# Antibody Fv variants against a Bacillaceae LXG domain-containing protein

The target is an LXG domain-containing protein from Bacillaceae.

Target sequence: MAQRLEQAEQQFLDNYKEFLQTIEEGIGSVAFFYREGFEENGDRLFTQMMEGFDSISTDSMTMLYVFSQKKELDAEMKAFYEKVEEAKRVQELPSIEEKMQRLTSEFMPAFQRWKILVDNVTD

Starting Fv, numbered sequentially along each chain: VH: QVQLVQSGAEVKKPGASVKVSCKAFGYTFTKTYMHWVRQAPGQGLEWVGWINPNSGDTRYAQKFQGRVTMTRDTSISTAYMELSRLRSDDTAVYYCARNNDRHRHMIGSWGQGTMVTVSS VL: DIQMTQSPSSVSASVGDRVTIACQASQYIMIFVNWYQQRPGKAPQLLIYAAWRLASGVPSRFSGSGSGTDFTLTINSLQPEDFATYYCQQLFNDPPTFGGGTKLEIK

Backbone model:
Amino acid sequence: MAQRLEQAEQQFLDNYKEFLQTIEEGIGSVAFFYREGFEENGDRLFTQMMEGFDSISTDSMTMLYVFSQKKELDAEMKAFYEKVEEAKRVQELPSIEEKMQRLTSEFMPAFQRWKILVDNVTD
Amino acid sequence: QVQLVQSGAEVKKPGASVKVSCKAFGYTFTKTYMHWVRQAPGQGLEWVGWINPNSGDTRYAQKFQGRVTMTRDTSISTAYMELSRLRSDDTAVYYCARNNDRHRHMIGSWGQGTMVTVSS
Amino acid sequence: DIQMTQSPSSVSASVGDRVTIACQASQYIMIFVNWYQQRPGKAPQLLIYAAWRLASGVPSRFSGSGSGTDFTLTINSLQPEDFATYYCQQLFNDPPTFGGGTKLEIK
């Protein structure tokens, strides 16, 4: 019983780390699209990336088991996911410049902070 | 450019064995897993197993346990799949395919396939 | 084992059409779905990885979406070279498993 939970938690964590790495690479692609003026492609990719977090909500039993063991980590997770929800509304911004600023000044710093915290989780 | 080049078509009788090779070019052979996937005529894709070329470790689909052996020769960047006690329903195209070196959930490159025909 | 259920099994469409292909996993797999194109007599080629990332050299008319258990591949403005069979595949857990395929035929 306990060993199955530990193994499942570790497997989830490994997959979550790769999910975050995929998001990190996707940030580069969104930035490229916005720099080159391909606004629709950037919006589509950014939205798809953020919707990826929907199946990994802060309320899921797996997220709670993996990240709730440290109260600081739980609070950081929830703060980051608020930035994810904000980023889902990127299409509402009136210009590509504002979208790039949302990406680079709002989402990226919150994401990098969360990724560092997750990467340092050890079992 | 990454390229996987497989050995030529084989015709075998039931009960025989076949050994298919897959030579890798354009990347560090030992950095990524090599998968083997087969496709019977008119059918979908079926995973056979993988080999870690660095360690030689393998994992096989349950239906092939005891009949398949995957090996490699790192000096010539070549992976092998040997299937024994062949049956007519082993007739298929056998593909090698490799993982991406940055994403373990991505299979990015496939060989051209090797047709193995098992007939009486 | 994770079962991947792909639909439809075949679709007939015209050049210029928009086509959507669905794939459902029997359990949660995050975003770890790949999509492949297989032209007759050829090896599969990767189109999409991680549910929505285009592989290198793949035209932008291809897109993927979804997470969790429900995934789609969309082809916008279908071209003659897009008539092929399409497979989804999970690599979230071993063993990797494939959908049954969707054959896209020209009308």
């Amino acid at each position: 019983m306990a060993q199955r939970l530990e193994q499942a938690e570790q497997q989830f964590l490994d997959n979550y780390k790769e999910f975050l790495q995929t998001i990190e690479e996707g940030i580069g692609s969104v930035a490229f699209f916005y720099r080159e003026g391909f606004e629709e492609n950037g919006d589509r990719l950014f939205t798809q990336m953020m919707e990826g977090f929907d199946s990994i909500s802060t309320d899921s039993m797996t997220m709670l088991y993996v990240f709730s063991q440290k109260k600081e980590l739980d609070a950081e997770m929830k703060a980051f996911y608020e930035k994810v929800e904000e980023a889902k509304r990127v299409q509402e911004l009136p210009s590509i410049e504002e979208k790039m600023q949302r990406l680079t000044s709002e989402f990226m710093p919150a994401f990098q902070r969360w990724k560092i915290l997750v990467d340092n989780v050890t079992d | 450019q990454v390229q996987l080049v497989q050995s030529g078509a084989e015709v075998k009788k039931p009960g025989a064995s076949v050994k298919v090779s897959c030579k890798a070019f354009g990347y560090t052979f030992t950095k990524t897993y090599m998968h083997w996937v087969r496709q019977a005529p008119g059918q979908g894709l079926e995973w056979v197993g993988w080999i870690n070329p660095n360690s030689g470790d393998t994992r096989y689909a349950q239906k092939f346990q005891g009949r398949v052996t995957m090996t490699r020769d790192t000096s010539i960047s070549t992976a092998y799949m040997e299937l024994s006690r062949l049956r007519s329903d082993d007739t298929a195209v056998y593909y090698c395919a490799r993982n991406n070196d940055r994403h373990r959930h991505m299979i990015g490159s496939w060989g051209q396939g090797t047709m193995v025909t098992v007939s009486s | 084992d994770i079962q991947m259920t792909q639909s439809p099994s075949s679709v007939s469409a015209s050049v210029g059409d928009r086509v959507t292909i669905a794939c459902q996993a029997s359990q949660y797999i995050m975003i770890f779905v790949n999509w492949y194109q297989q032209r007759p007599g050829k090896a599969p080629q990767l189109l999409i990885y991680a549910a929505w990332r285009l592989a290198s050299g793949v035209p932008s008319r291809f897109s993927g979406s979804g997470s969790g258990t429900d995934f789609t591949l969309t082809i916008n403005s279908l071209q003659p070279e897009d008539f092929a069979t399409y497979y989804c595949q999970q690599l979230f857990n071993d063993p990797p498993t494939f959908g049954g395929g969707t054959k896209l035929e020209i009308k």

All structures here are computed rather than measured, so every effect on binding is a prediction.

## CDR-H3 and the light-chain loops

Trial 1 makes the heavy-chain replacements H103→Y/R104→N in the starting design, the first reference. H103 hydrogen-bonds to target E25, while R104 hydrogen-bonds to target N15 and holds E18 through a salt bridge and a backbone hydrogen bond. With both in place, predicted binding falls sharply, and the reference stays. The variant cannot be placed reliably on the target. Disturbing the loop's grip on the glutamates is a plausible cause, though this trial cannot divide the blame.

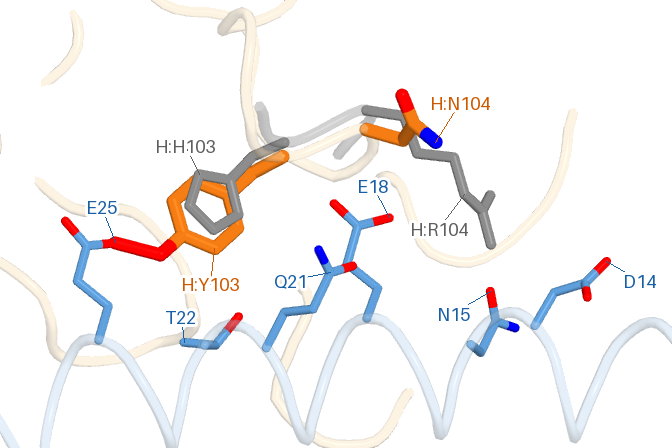
Heavy-chain H103→Y/R104→N near target N15, E18 and E25, with old side chains gray, new ones orange and target residues blue. Only one of the repeated predictions is pictured each time, with dashes for its possible hydrogen bonds; the description keeps to bonds found in a majority of the models.

Trial 2 combines heavy-chain H105→S with light-chain F32→L/R53→F. H105 hydrogen-bonds to target N15 and E18, F32 lies against N15, E18 and F19, and R53 rests on T22 and hydrogen-bonds to S29. The predicted call is little effect on binding, so the set is not kept.

S105 retains hydrogen bonds to target E18, L32 touches only N15, and F53 spreads over T22, G26, L45 and M49. Heavy-chain R104 also loses its salt bridge. The added nonpolar packing may offset the losses around target N15 and E18.

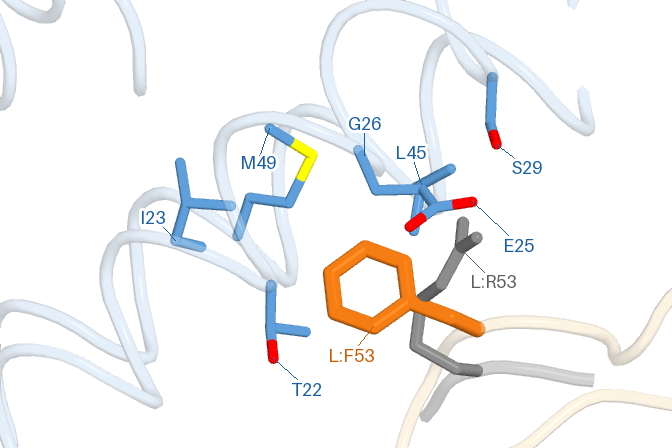
Light-chain R53→F among target T22, G26, S29, L45 and M49.

Trial 3 makes light-chain I31→F/F92→Y. I31 sits against target F19 and T22, and F92 against N15. The variant is predicted to be a poorer binder than the reference and is set aside. Both new residues keep their predecessors' partners, and Y92 adds a backbone hydrogen bond with target N15, so the contacts do not explain the decline.

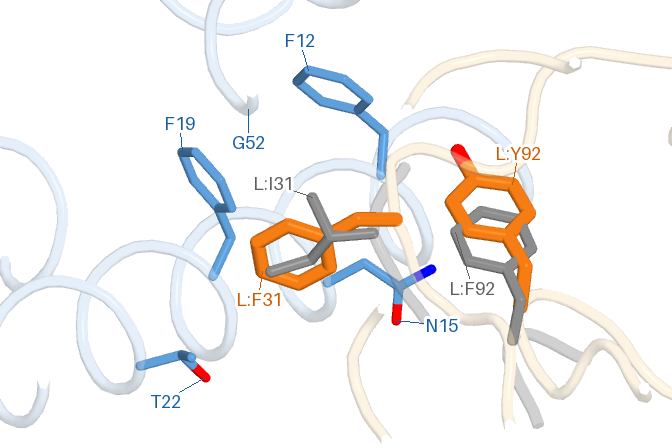
Light-chain I31→F/F92→Y beside target N15, F19 and T22.

Trial 4 joins heavy-chain H103→Y/R104→G to light-chain R53→N. H103 bonds to target E25, R104 to N15 and E18, and R53 meets T22 and S29. The computed outcome is a strongly destabilized complex, and the reference holds. No dependable bound arrangement emerges. Removing the arginines takes positive charge away from a helix bearing glutamates, and glycine may loosen CDR-H3, but no replacement is isolated here.

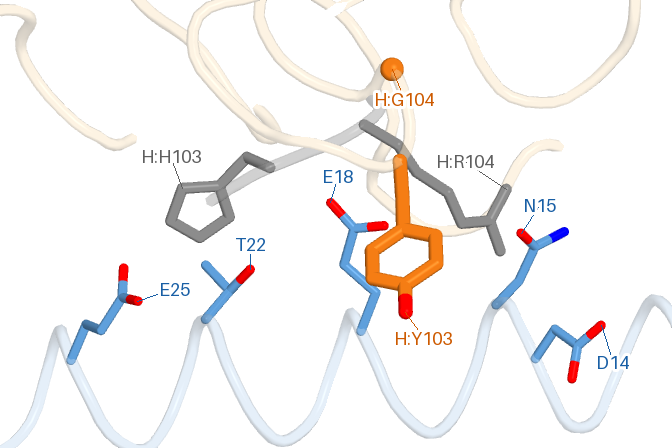
Heavy-chain H103→Y/R104→G, overlaid on the reference pose, near target N15, E18 and E25.

Trial 5 pairs heavy-chain R104→K with light-chain F92→I. R104 bonds to target N15 and E18, and F92 leans on N15. With the pair in place, predicted binding stays about level, and neither is carried forward. K104 keeps only the backbone hydrogen bond with target E18, while I92 just grazes Q11 and N15. This suggests that the arginine's salt bridge and the aromatic ring are both dispensable, at least when lysine preserves a long, positive side chain.

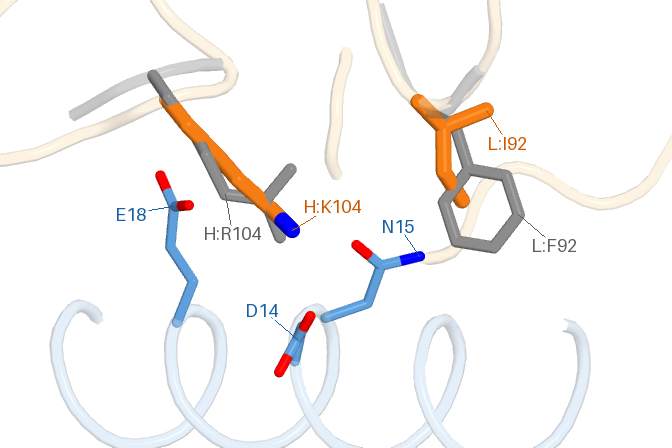
Heavy-chain R104→K and light-chain F92→I with target D14, N15 and E18.

Trial 6 makes light-chain N93→K in CDR-L3, where the asparagine hydrogen-bonds to target Q11. The prediction is reduced binding, so N93 stays. The variant's position on the target is too uncertain to read contacts from. A longer, charged lysine may be unable to reproduce the short amide's hydrogen bond.

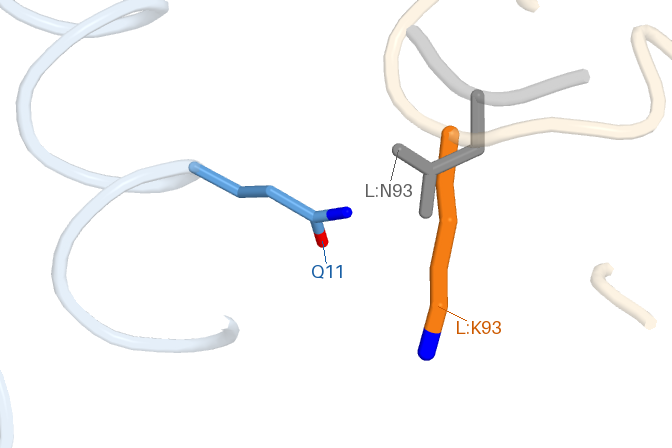
Light-chain N93→K next to target Q11.

Trial 7 makes light-chain W52→M in CDR-L2. The tryptophan spans two helical stretches of the target, touching T22 and I23 on one and L45, Q48 and M49 on the other. Methionine here gives a far poorer predicted binder than the reference, and W52 is retained. The modelled complex is unreliable. A slim, flexible side chain probably cannot cover this largely nonpolar patch as the broad indole ring does.

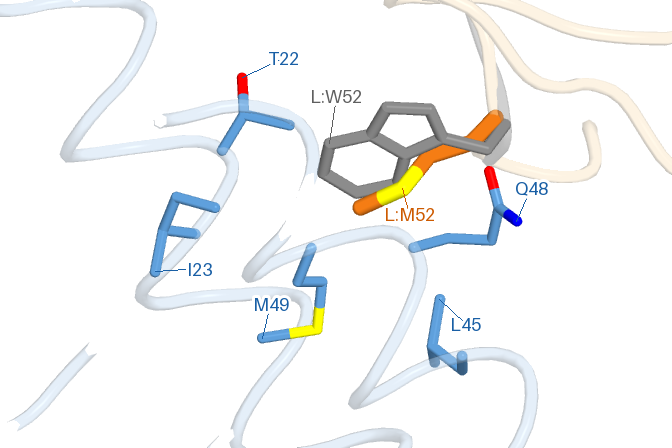
Light-chain W52→M, overlaid on the reference pose, among target T22, I23, L45, Q48 and M49.

## Around target E18, T22 and E25

Trial 8 combines heavy-chain H103→R with light-chain F92→T. H103 hydrogen-bonds to target E25, and F92 rests against N15. The predicted outcome is a more stable complex, and this variant becomes the reference.

R103 forms a salt bridge with target E25, hydrogen-bonds to T22 and lies along E18. T92 makes backbone hydrogen bonds with target Q11 and N15, and heavy-chain H105 gains packing against N15. Arginine's reach and charge seem well suited to these successive helical turns, although its share of the gain cannot be separated from threonine's.

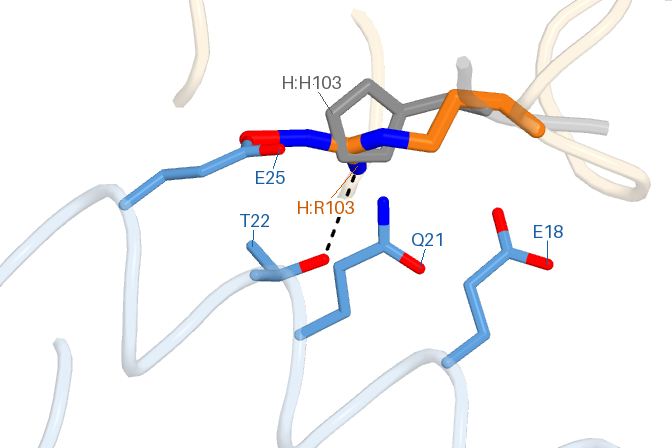
Heavy-chain H103→R alongside target E18, Q21, T22 and E25.

Trial 9 makes heavy-chain R59→K in CDR-H2 with light-chain R53→Y/D94→E. R59 and D94 only brush target Q7 and Q11 respectively, while R53 contacts T22 and S29. With these in place, predicted binding is roughly unchanged, and the trial 8 design remains the reference.

K59 and E94 have no lasting target contact. Y53 covers target T22, G26 and L45 and hydrogen-bonds to the T22 backbone. However, heavy-chain R103 loses its hydrogen bond to T22 and light-chain W52 its packing there, so the ring may gain contacts at its neighbors' expense.

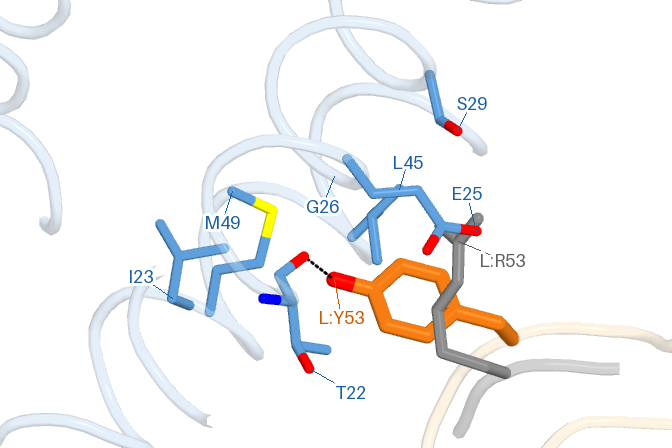
Light-chain R53→Y among target T22, G26, S29 and L45.

Trial 10 makes light-chain R53→M alone, again replacing the residue that rests on target T22 and bonds to S29. The predicted call is enhanced binding, and M53 joins the reference.

Methionine lies against target T22, E25 and G26. Heavy-chain R103 gains a salt bridge with target E18, light-chain Y49 a hydrogen bond to E25, and light-chain G66 a backbone hydrogen bond with Q48. Some contacts lapse, including that of light-chain S67 with target E51. A flexible, uncharged side chain may fit the shallow surface at G26 while leaving its neighbors more room than a ring does.

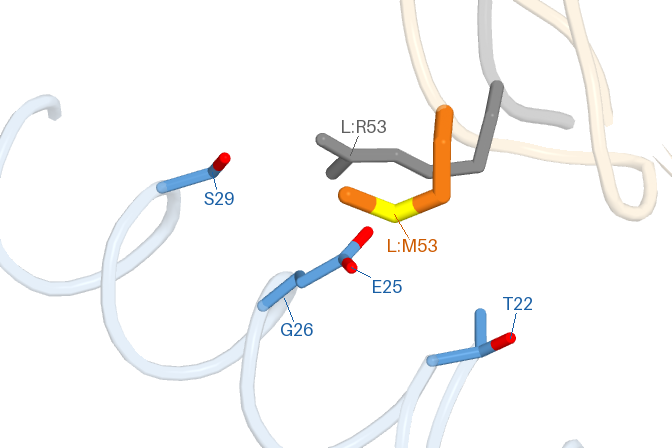
Light-chain R53→M beside target T22, E25, G26 and S29.

Trial 11 makes heavy-chain R102→G. This arginine forms a salt bridge with target E25 in the starting design, but in the current reference it only skims Q21. The variant is expected to bind on par with the reference and is not adopted. G102 is similarly peripheral, and light-chain W52 regains contact with target L45. With heavy-chain R103 pairing with E25, the charge at 102 appears unnecessary.

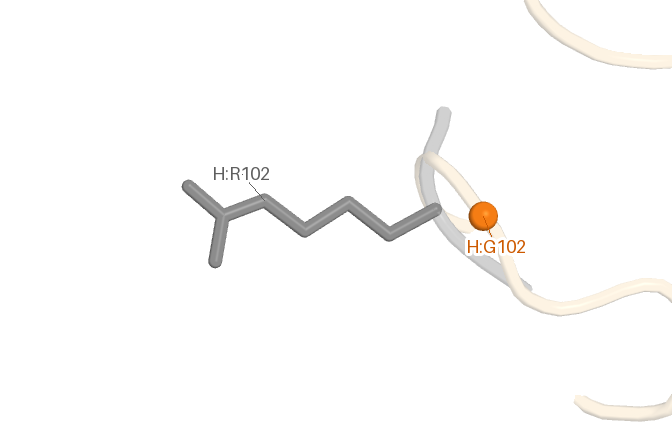
Heavy-chain R102→G, with no target residue near enough to be drawn.

Trial 12 makes heavy-chain R104→N alone. R104 now lies against target D14 and keeps its backbone hydrogen bond with E18. The computed outcome is a greatly destabilized complex, so R104 stays. There is no trustworthy pose to inspect. Since lysine is tolerated in trial 5, length or positive charge near the acidic D14 and E18 probably matters. The same loss could account for trials 1 and 4, which leaves the effect of heavy-chain H103→Y unresolved.

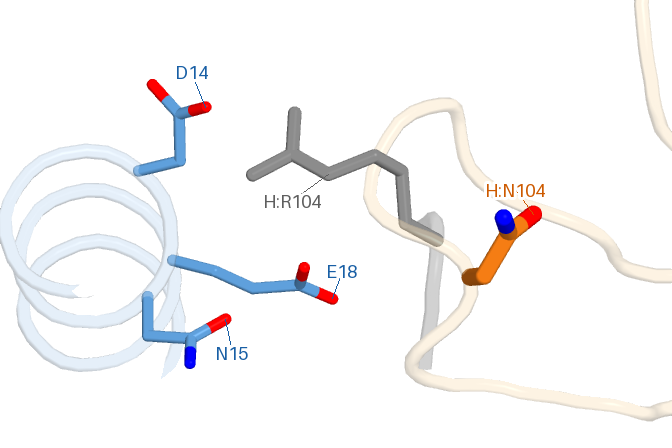
Heavy-chain R104→N, overlaid on the reference pose, near target D14, N15 and E18.

## CDR-L1 and the light-chain framework

Trial 13 combines heavy-chain R102→G with light-chain Y28→Q/T92→F. Y28 rests on target S55 and hydrogen-bonds to its backbone. R102 has only marginal contact with target Q21, as T92 now does with Q11 and N15. With this set in place, predicted binding rises, and all of it passes into the reference.

Q28 keeps the bond to the target S55 backbone and adds hydrogen bonds to the S55 and T58 side chains. G102 and F92 hardly engage the target, while heavy-chain R103 gains packing against Q21. An amide facing hydroxyl groups is a plausible source of the gain, especially as R102→G alone changes little, but Y28→Q is never tested by itself.

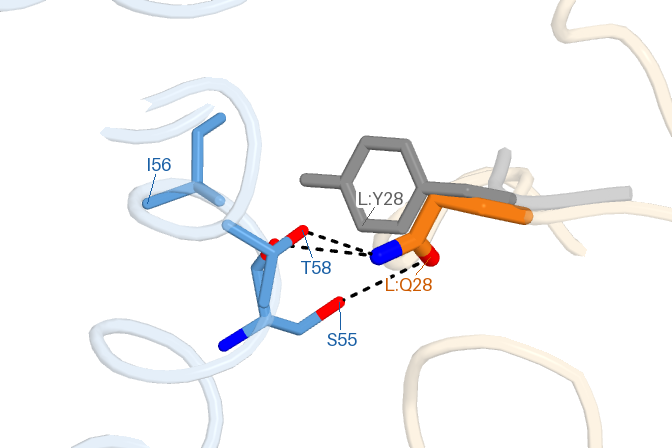
Light-chain Y28→Q beside target S55, I56 and T58.

Trial 14 makes light-chain I31→P, where isoleucine touches target F19 and T22. The prediction is essentially no change in binding, and I31 stays. P31 keeps only the F19 contact. Light-chain Q28 loses its bonds to target T58 and the S55 backbone, while light-chain M30 picks up F12. Proline may shift CDR-L1 so that gains and losses cancel, which also cautions against overrating any one Q28 bond.

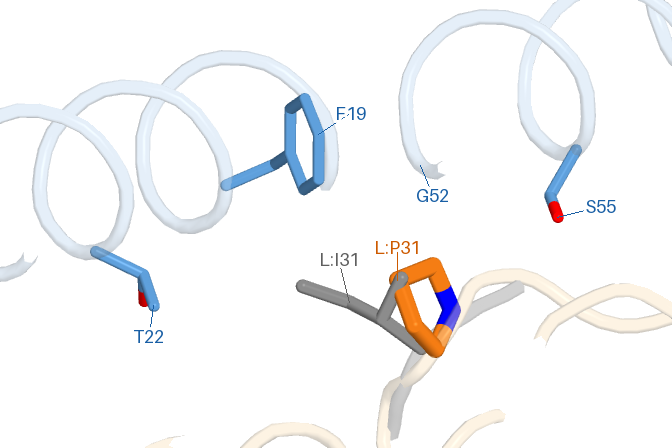
Light-chain I31→P near target F19, T22, G52 and S55.

Trial 15 makes light-chain Y49→N in the framework, where tyrosine hydrogen-bonds to target E25. This variant is predicted to bind more weakly than the reference and is dropped. N49 makes no persistent target contact. Heavy-chain R103 loses its packing against target E18 and Q21, and light-chain Q28 its bond to T58. Asparagine is probably too short to reach E25, and the tyrosine may also help position R103.

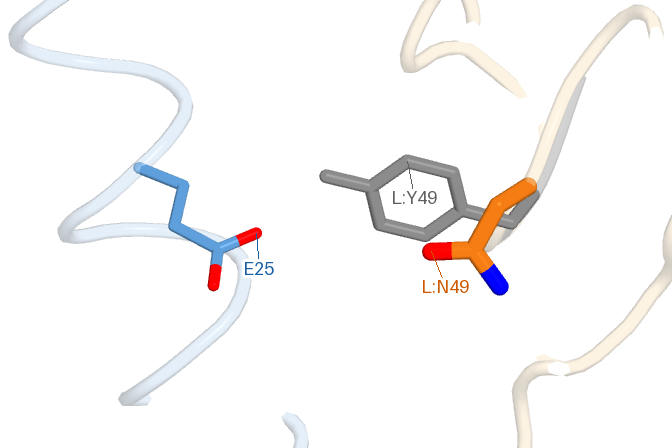
Light-chain Y49→N with target E25.

## The whole interface

The best-ranked variant is that of trial 13, which is predicted to bind far better than the starting design and has a confidently modelled interface. It carries heavy-chain R102→G/H103→R and light-chain Y28→Q/R53→M, with light-chain position 92 back at phenylalanine.

Final Fv: VH: QVQLVQSGAEVKKPGASVKVSCKAFGYTFTKTYMHWVRQAPGQGLEWVGWINPNSGDTRYAQKFQGRVTMTRDTSISTAYMELSRLRSDDTAVYYCARNNDGRRHMIGSWGQGTMVTVSS VL: DIQMTQSPSSVSASVGDRVTIACQASQQIMIFVNWYQQRPGKAPQLLIYAAWMLASGVPSRFSGSGSGTDFTLTINSLQPEDFATYYCQQLFNDPPTFGGGTKLEIK

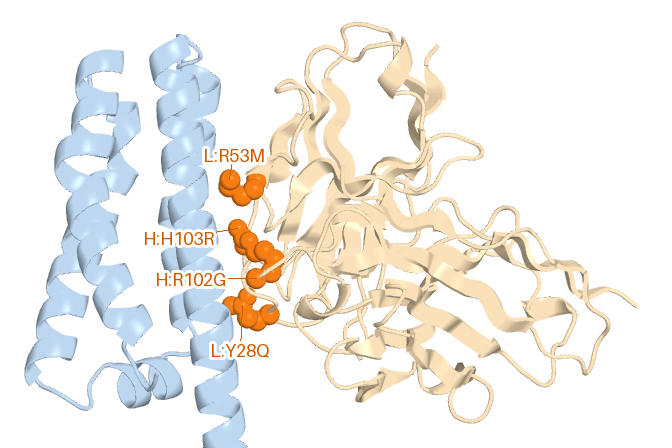
The final complex, with the target pale blue, the binder pale orange and side chains that differ from the start as orange spheres.

The predictions favor long, positive CDR-H3 side chains facing the target's acidic helix: arginine at heavy-chain 103 to span E18 and E25, and arginine or perhaps lysine at 104. In the light chain they favor the broad ring of W52 across the nonpolar patch, flexible M53 over target G26, and Y49 reaching E25. Amides suit the polar edges, with light-chain N93 near target Q11 and, less certainly, Q28 near S55 and T58.

Heavy-chain 102 needs no side chain in the later designs, light-chain 92 appears permissive, and light-chain 31 accepts isoleucine or proline. The predictions disfavor a short, neutral residue at heavy-chain 104, as well as light-chain W52→M, Y49→N, N93→K and the pair I31→F/F92→Y.